The target is an archaeal (2Fe-2S)-binding protein.

Target sequence: MAKVYIINDDKWVDVPDGENLGKLDGQSSILFACHEGVCGSCLSHIVEGKENLEEPSDYEKQMLEMMGASEDQRLLCITKIKGGEVKVKQ

Starting nanobody, numbered sequentially: EVQLVESGGGLVQPGGSLRLSCAASGRTDGTAFYGWFRQAPGKGRELVASINVILGIKYYPDSVEGRFTISRDNAKRMVYLQMNSLRAEDTAVYYCAALEVLGPYEPKKYWGQGTQVTVSS

Computed backbone of the complex, before any changes:
């Protein structure tokens, strides 16, 4: 089980290894809407554990570019966690 | 599949205003974003405005925030960039862009030919 710390909520949420972080929808205050990376609702900062996430796909990279995202931001709805621990904030 | 044609560039004095237009044609129903990029001589292409098609959310870098506004007229298939309070550093070729998503996670970006904006006294 991977673990995601939600800084906004001061809590940990368990997710299966290799799972899409869209799974956090309804389990935290992090906003989700489209679940397809196009709306930007799930855009979040990766505070720690970036190495535990799969690298962004070309699709995610292009979406992040159009949103003017910073280097520490990811679209959680299309981000997979490999395992271990990650800390995020929105 | 999407064709983009920019117009409205030209020479303008500092402090002036200019409105760029982008006509979109072809199949546009798969477009997720429209955007404006610019490229000054010797520099890379940079985003100056974009709009998410579904939610209408707009994005601007700090360098143009408050001065530039992106908008759309969906009925006319037009995308606009209103540029106010222009400065010499805004001099660049401005490009319209559309990001289309074909099928799941298959992005394709389309570019116009560009229009020159020159801000000089």
């Amino acid at each position: 089980m991977a673990k995601v710390y939600i800084i906004n909520d001061d809590k940990w949420v368990d997710v299966p290894d290799g799972e899409n972080l869209g799974k956090l929808d309804g389990q935290s205050s992090i906003l989700f809407a489209c679940h397809e990376g196009v709306c930007g609702s799930c855009l979040s900062h990766i505070v720690e554990g970036k190495e535990n996430l799969e690298e962004p796909s070309d699709y995610e990279k292009q979406m992040l570019e159009m949103m003017g995202a910073s280097e520490d931001q990811r679209l959680l709805c299309i981000t997979k966690i490999k395992g271990g621990e990650v800390k995020v904030k929105q | 599949e999407v064709q983009l044609v920019e117009s409205g560039g030209g020479l303008v004095q500092p402090g002036g205003s200019l409105r760029l237009s982008c006509a979109a044609s072809g199949r546009t129903d798969g477009t997720a974003f429209y955007g404006w990029f610019r490229q000054a001589p010797g520099k890379g292409r940079e985003l100056v405005a974009s709009i998410n098609v579904i939610l209408g959310i707009k994005y601007y870098p700090d360098s143009v925030e408050g001065r530039f506004t992106i908008s759309r007229d969906n009925a006319k298939r037009m995308v606009y960039l209103q540029m106010n309070s222009l400065r010499a550093e805004d001099t660049a070729v401005y490009y319209c862009a559309a990001l289309e998503v074909l099928g799941p996670y298959e992005p394709k970006k389309y570019w116009g030919q560009g229009t020159q904006v020159t801000v000089s006294s």

Every structure and outcome below is a computed prediction, not a laboratory measurement.

## Trial 1: Positions 31 and 105

The binder's Tyr105 rests against target Glu36, Tyr59 and Ile78, while its Thr31 has no stable contact. What does Thr31Val/Tyr105Phe do?

Result: The ranking is essentially unchanged, and the starting design remains the current lead. Phe105 keeps the same partners, suggesting that the hydroxyl is dispensable.

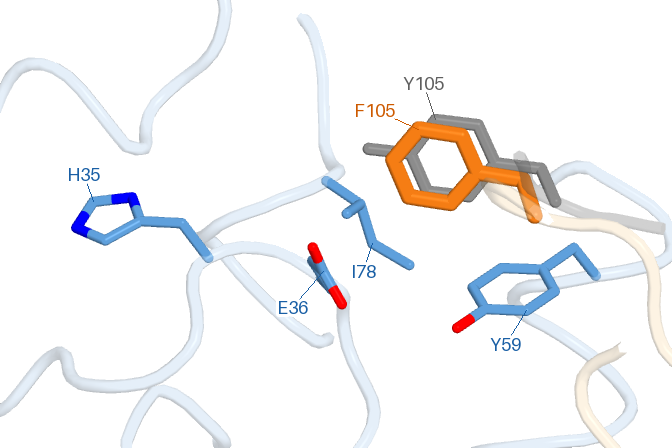
Tyr105Phe, with the old side chain gray, the new one orange, and target His35, Glu36, Tyr59 and Ile78 blue. The close-ups each come from a single predicted structure, whose polar contacts are dashed; only those that persist from model to model count as bonds in the text.

## Trial 2: Positions 100 and 105

What if the same ring change comes with a charge reversal at binder Glu100, which has no steady partner, as Glu100Lys/Tyr105Phe?

Result: This pair ranks better and becomes the current lead. Neither position changes its contacts, but binder Ala32 now meets target Val38, and binder Asn52 meets target Cys39. The loops may settle differently, though neither change is tested alone.

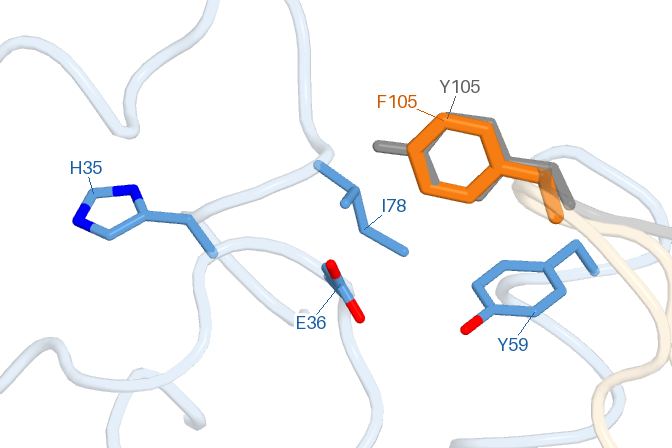
Tyr105Phe beside target His35, Glu36, Tyr59 and Ile78.

## Trial 3: Positions 55, 99 and 105

Binder Leu99 sits against Gln62, Met63 and Met66 on a target helix. Binder Leu55 touches target Cys39, and Phe105 covers the target's Tyr59 patch. How does Leu55Gln/Leu99Val/Phe105Glu fare?

Result: It ranks far worse. Gln55 still reaches Cys39, but Val99 keeps only Met66, and Glu105 merely grazes target Tyr59. Thinner hydrophobic packing at both sites is a likely cause.

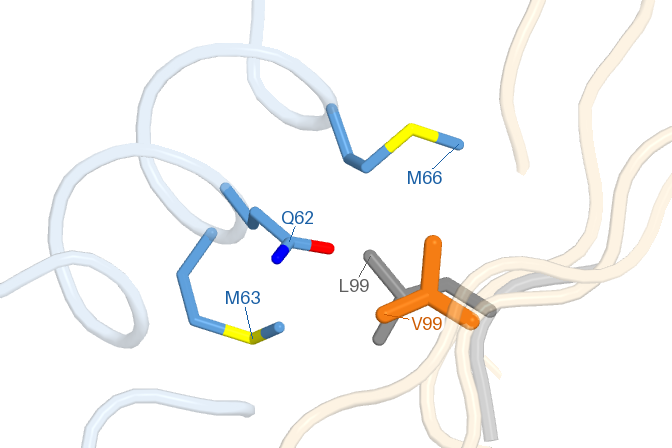
Leu99Val beside target Gln62, Met63 and Met66.

## Trial 4: Positions 54 and 99

Binder Ile54 lies against the target loop at Val38 and Cys39, while Leu99 faces the helix. What follows from Ile54Phe/Leu99Lys?

Result: The predicted loss is large, and the binder cannot be placed reliably. Burying a charge among methionines is probably costly, though the bulkier Phe54 may contribute.

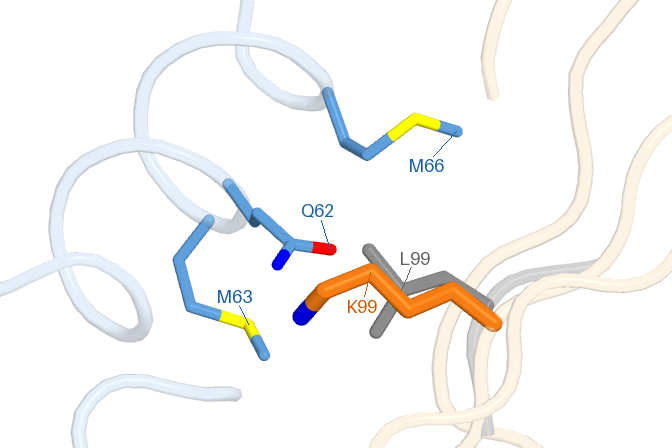
Leu99Lys, overlaid on the current lead's pose, with target Gln62, Met63 and Met66.

## Trial 5: Positions 33, 52 and 99

Binder Phe33 contacts target Met63, Met66 and Met67, sharing the helix with Leu99. Binder Asn52 hydrogen-bonds to the backbone of target Val38. What about Phe33Met/Asn52Phe/Leu99His?

Result: This is a much poorer predicted binder, with no dependable binding geometry. Phe52 has no side-chain hydrogen bond to offer, and polar His99 may suit the methionines poorly.

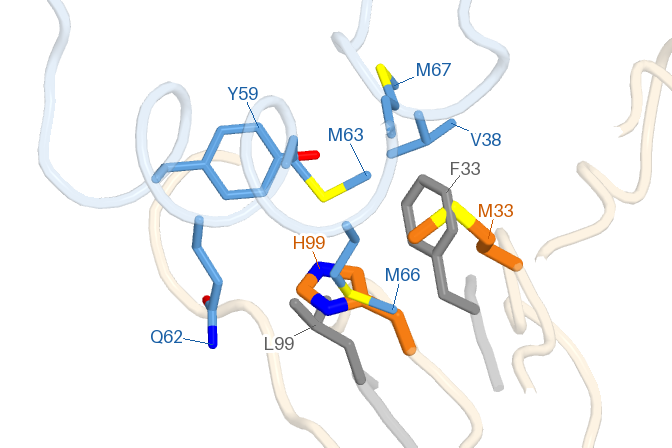
Leu99His and Phe33Met with target Val38, Tyr59, Gln62, Met63, Met66 and Met67.

## Trial 6: Positions 34 and 99

Binder Tyr34 only brushes target Met66, one of Leu99's packing partners. How does Tyr34Phe/Leu99Ile compare?

Result: It is predicted to be severely damaging, leaving the complex uncertain. Isoleucine branches closer to the backbone than leucine, so shape may matter, but the missing hydroxyl could too.

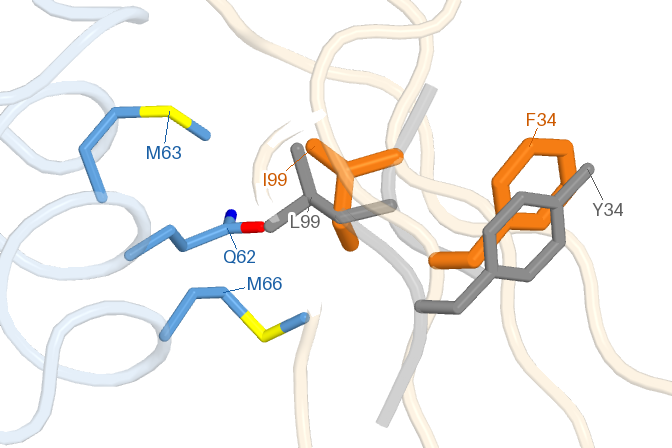
Leu99Ile and Tyr34Phe near target Gln62, Met63 and Met66.

## Trial 7: Positions 33 and 105

The binder's Phe33 ring lies on the target methionines, and its Phe105 ring on the Tyr59 patch. What does Phe33Ile/Phe105Tyr do?

Result: The predicted effect is negative. Both positions keep their partners, but target Met66 loses packing with binder Leu47 and Ser50 and gains it with Lys109. The fit around that methionine may be less snug.

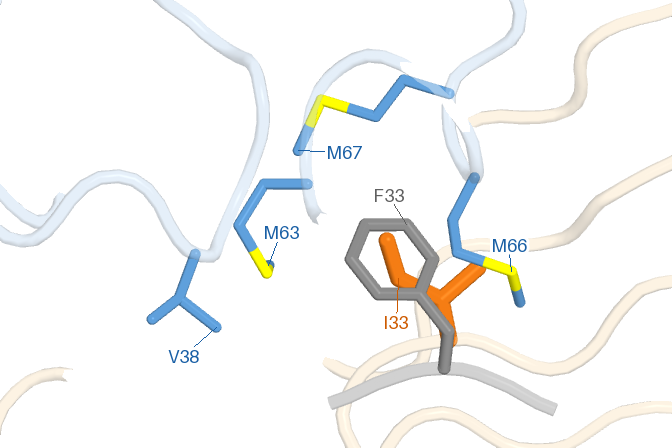
Phe33Ile among target Val38, Met63, Met66 and Met67.

## Trial 8: Positions 52 and 105

Binder Asn52 touches target Cys39 as well as bonding to Val38. What happens with Asn52Lys/Phe105Tyr, which also restores the hydroxyl near target Tyr59?

Result: The design ranks worse. Lys52 bonds to the Cys39 backbone instead, while binder Ala32 and Ile54 lose Val38, and Leu55 loses Cys39. The longer side chain may ease these loops apart.

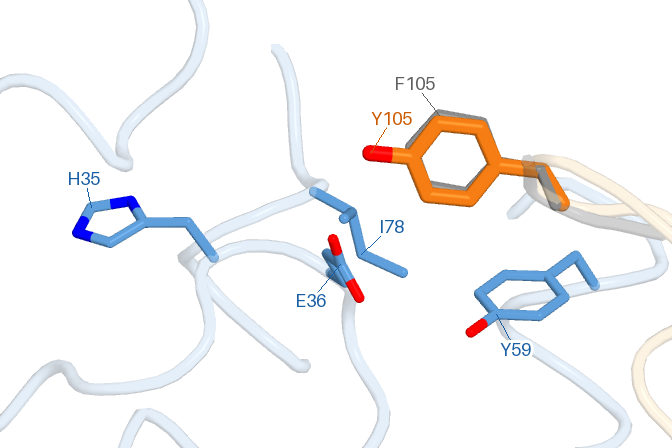
Phe105Tyr beside target His35, Glu36, Tyr59 and Ile78.

## Trial 9: Positions 99 and 106

Binder Leu99 presses on the target helix, whereas Glu106 just skims target Tyr59. Where does Leu99Phe/Glu106Asn land?

Result: It ranks far worse and yields no trustworthy complex. A ring may not fit the space that leucine fills, although the Glu106 change cannot be ruled out.

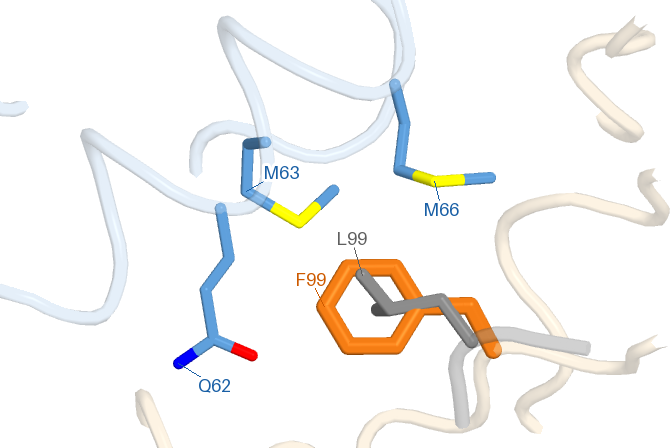
Leu99Phe with target Gln62, Met63 and Met66.

## Trial 10: Positions 33, 55 and 59

The binder's own Tyr59 touches target Met67 and Gly68, its Phe33 the methionines, and its Leu55 target Cys39. What comes of Phe33Tyr/Leu55Thr/Tyr59Leu?

Result: There is a predicted loss. Tyr33 adds a hydrogen bond to the backbone of target Val38, but Thr55 disengages and Leu59 keeps only Met67. Binder Ala32, Ser50 and Asn52 also lose packing, which the new bond apparently cannot repay.

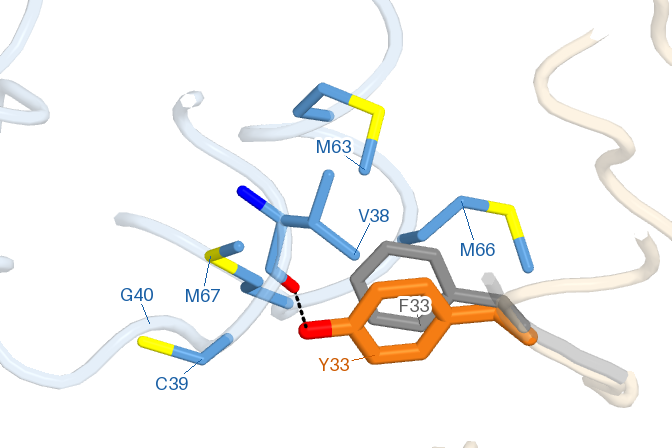
Phe33Tyr with target Val38, Cys39, Gly40, Met63, Met66 and Met67.

## Trial 11: Positions 32 and 50

Binder Ser50 nestles against target Met66 and hydrogen-bonds to its backbone, while Ala32 touches target Val38. How does Ala32Pro/Ser50Asn fare?

Result: The predicted effect is strongly negative, with no clear placement. Asparagine may be too large for serine's niche, and proline could distort CDR1, the first binding loop.

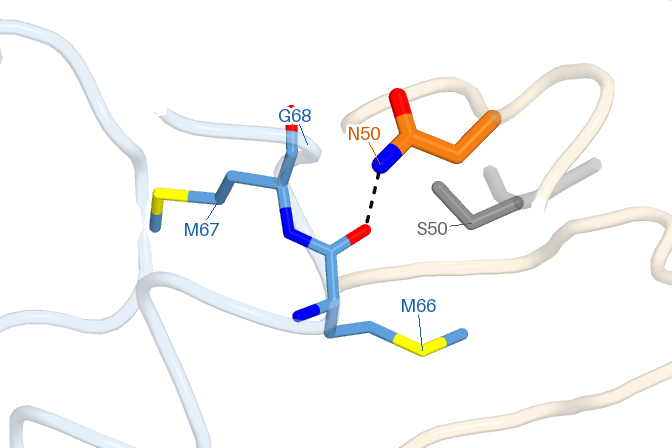
Ser50Asn near target Met66, Met67 and Gly68.

## Trial 12: Positions 33, 50 and 54

Binder Phe33 and Ser50 both meet target Met66, and Ile54 meets the target's Val38 loop. What does Phe33Asp/Ser50Val/Ile54Leu bring?

Result: A far poorer predicted binder emerges, its interface unresolved. Plausibly, aspartate is unwelcome on the greasy methionines, and valine cannot replace serine's hydrogen bond.

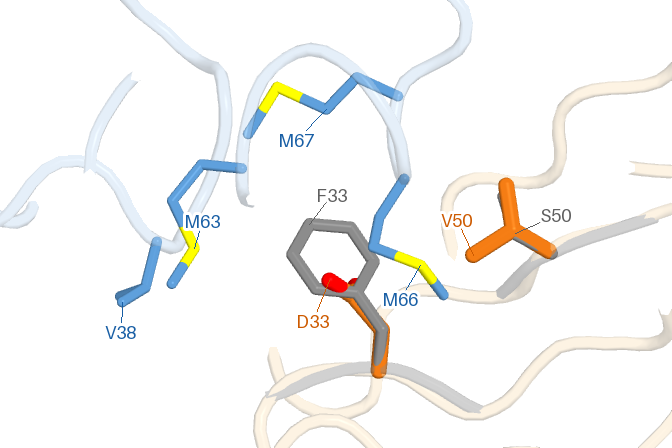
Phe33Asp and Ser50Val, overlaid on the current lead's pose, with target Val38, Met63, Met66 and Met67.

## Trial 13: Positions 57 and 104

Binder Ile57 grazes target Cys39, and Pro104 has no lasting contact. What is the effect of Ile57Thr/Pro104Arg?

Result: The pair is predicted to be advantageous and joins the current lead. Neither new residue steadily touches the target, and binder Ala32 loses target Val38, so the contacts do not explain the gain.

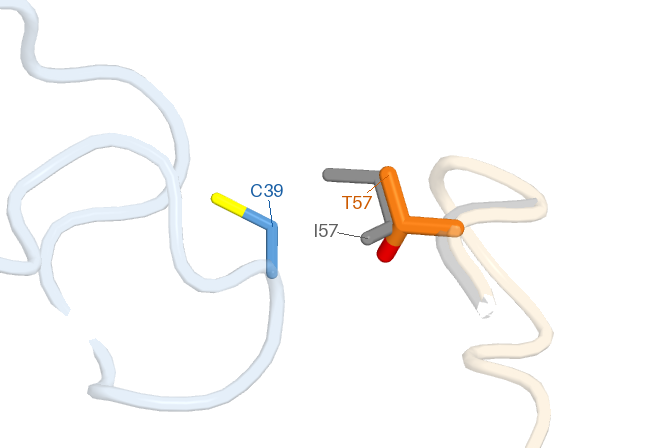
Ile57Thr near target Cys39.

## Trial 14: Positions 31, 54 and 103

Binder Ile54 leans on target Val38 and Cys39, while Thr31 and Gly103 lack regular partners. How does Thr31Val/Ile54Glu/Gly103Ser compare?

Result: It ranks better, and all three changes carry forward. None of the new residues holds a contact, and binder Asn52 loses a hydrogen bond to the Cys39 backbone. However, binder Arg104 now forms a salt bridge with target Glu36, which may outweigh those losses.

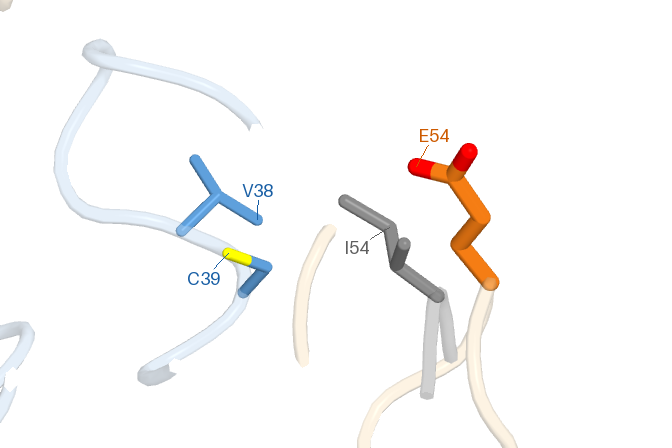
Ile54Glu near target Val38 and Cys39.

## Trial 15: Positions 99 and 105

Binder Leu99 still faces the target helix, and Phe105 meets target Glu36, Tyr59 and Ile78. What does Leu99Ile/Phe105Arg do?

Result: The predicted loss is large, and no reliable arrangement appears. Arginine could in principle pair with Glu36, but probably replaces the ring's packing poorly, and isoleucine may again misfit.

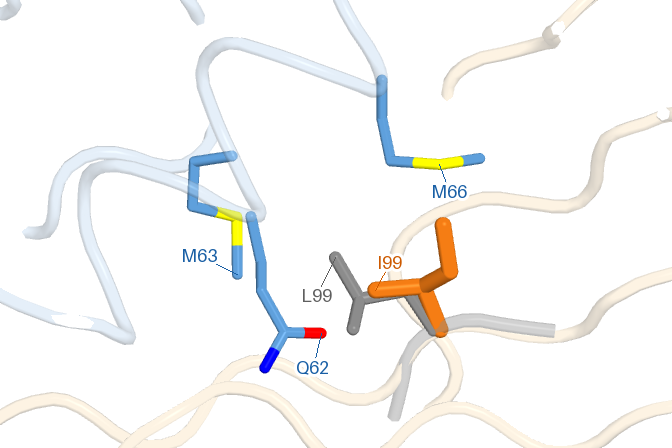
Leu99Ile, overlaid on the current lead's pose, with target Gln62, Met63 and Met66.

## Trial 16: Positions 99 and 105 again

What if the same binder residues, facing the target's helix and Tyr59 patch, stay hydrophobic in Leu99Val/Phe105Leu?

Result: This ranks far worse, with the docking uncertain. Both side chains shrink, suggesting that hydrophobicity needs matching size and shape.

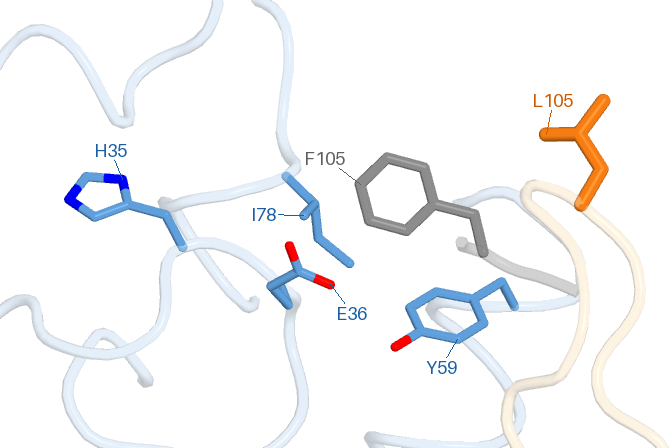
Phe105Leu, overlaid on the current lead's pose, with target His35, Glu36, Tyr59 and Ile78.

## Trial 17: Positions 35 and 105

Binder Gly35 lightly touches target Met66, while Phe105 lies against target Tyr59 and its neighbours. What follows from Gly35Leu/Phe105Trp?

Result: The changes are predicted to be highly damaging, and no convincing complex forms. Either larger side chain could crowd its surroundings.

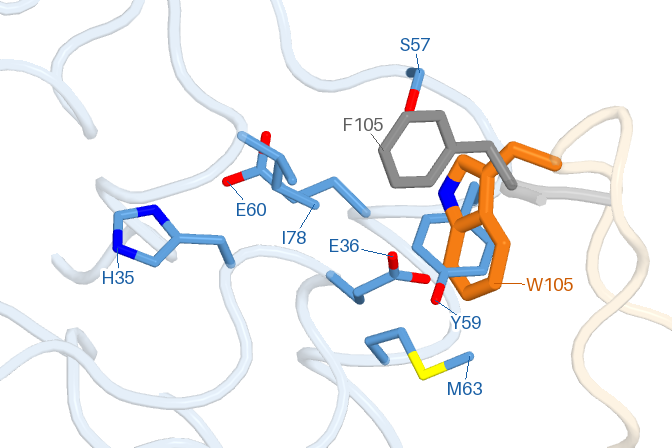
Phe105Trp, overlaid on the current lead's pose, with target residues including Glu36, Tyr59, Met63 and Ile78.

## Trial 18: Positions 35 and 50

Binder Gly35 borders target Met66, whose backbone bonds to binder Ser50. How does Gly35Tyr/Ser50Met fare?

Result: It is a much poorer predicted binder, without a well-defined position. The added bulk may fill the space Met66 needs, and methionine lacks serine's hydroxyl.

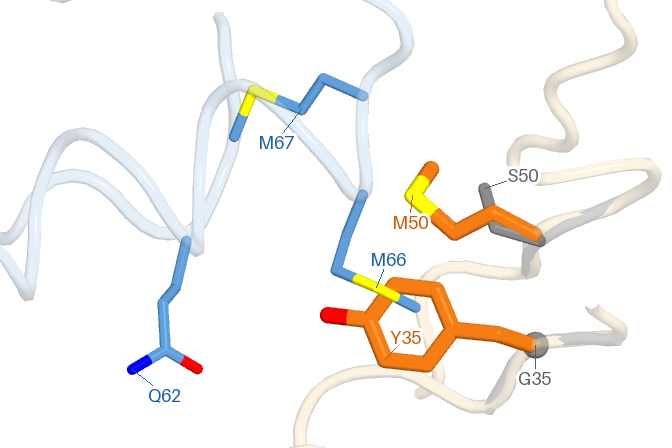
Ser50Met and Gly35Tyr, overlaid on the current lead's pose, with target Gln62, Met66 and Met67.

## What the predictions favor

The best design comes from trial 14 and ranks far better than the start, with a confidently predicted interface. It carries Thr31Val/Ile54Glu/Ile57Thr/Glu100Lys/Gly103Ser/Pro104Arg/Tyr105Phe.

Final sequence: EVQLVESGGGLVQPGGSLRLSCAASGRTDGVAFYGWFRQAPGKGRELVASINVELGTKYYPDSVEGRFTISRDNAKRMVYLQMNSLRAEDTAVYYCAALKVLSRFEPKKYWGQGTQVTVSS

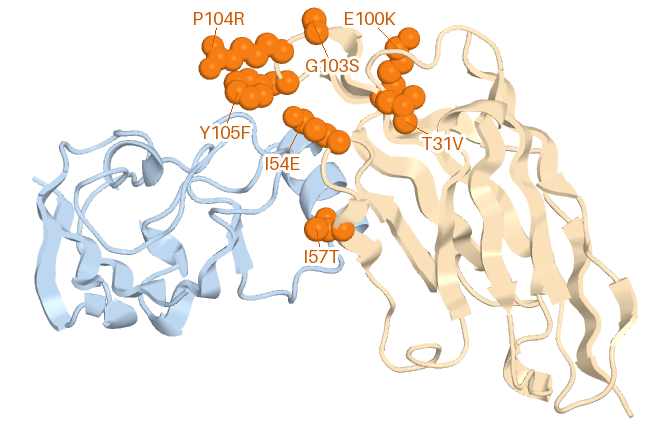
The final complex, with the target pale blue, the binder pale orange and side chains that differ from the start as orange spheres.

Because changes always come in groups, lessons about single positions are inferences. The predictions favor a close hydrophobic fit around target Met63, Met66 and Met67, built on binder Phe33 and Leu99 and supported by its Phe37, Leu47 and Tyr59. Nearby, they favor small binder residues: Gly35, and Ser50 with its hydrogen bond to the target backbone.

Target Tyr59 suits a phenylalanine or tyrosine at binder position 105, flanked by Val101 and Pro107. Binder Asn52 and Leu55 hold the target loop at Val38 and Cys39, while the positive Arg104 and Lys109 pair with target Glu36 and Glu65, respectively.

The predictions argue against replacing binder Leu99 or Phe33, enlarging positions 35, 50 or 52, or putting a charged or differently shaped side chain at 105. They favor keeping that core and varying the residues around its edge.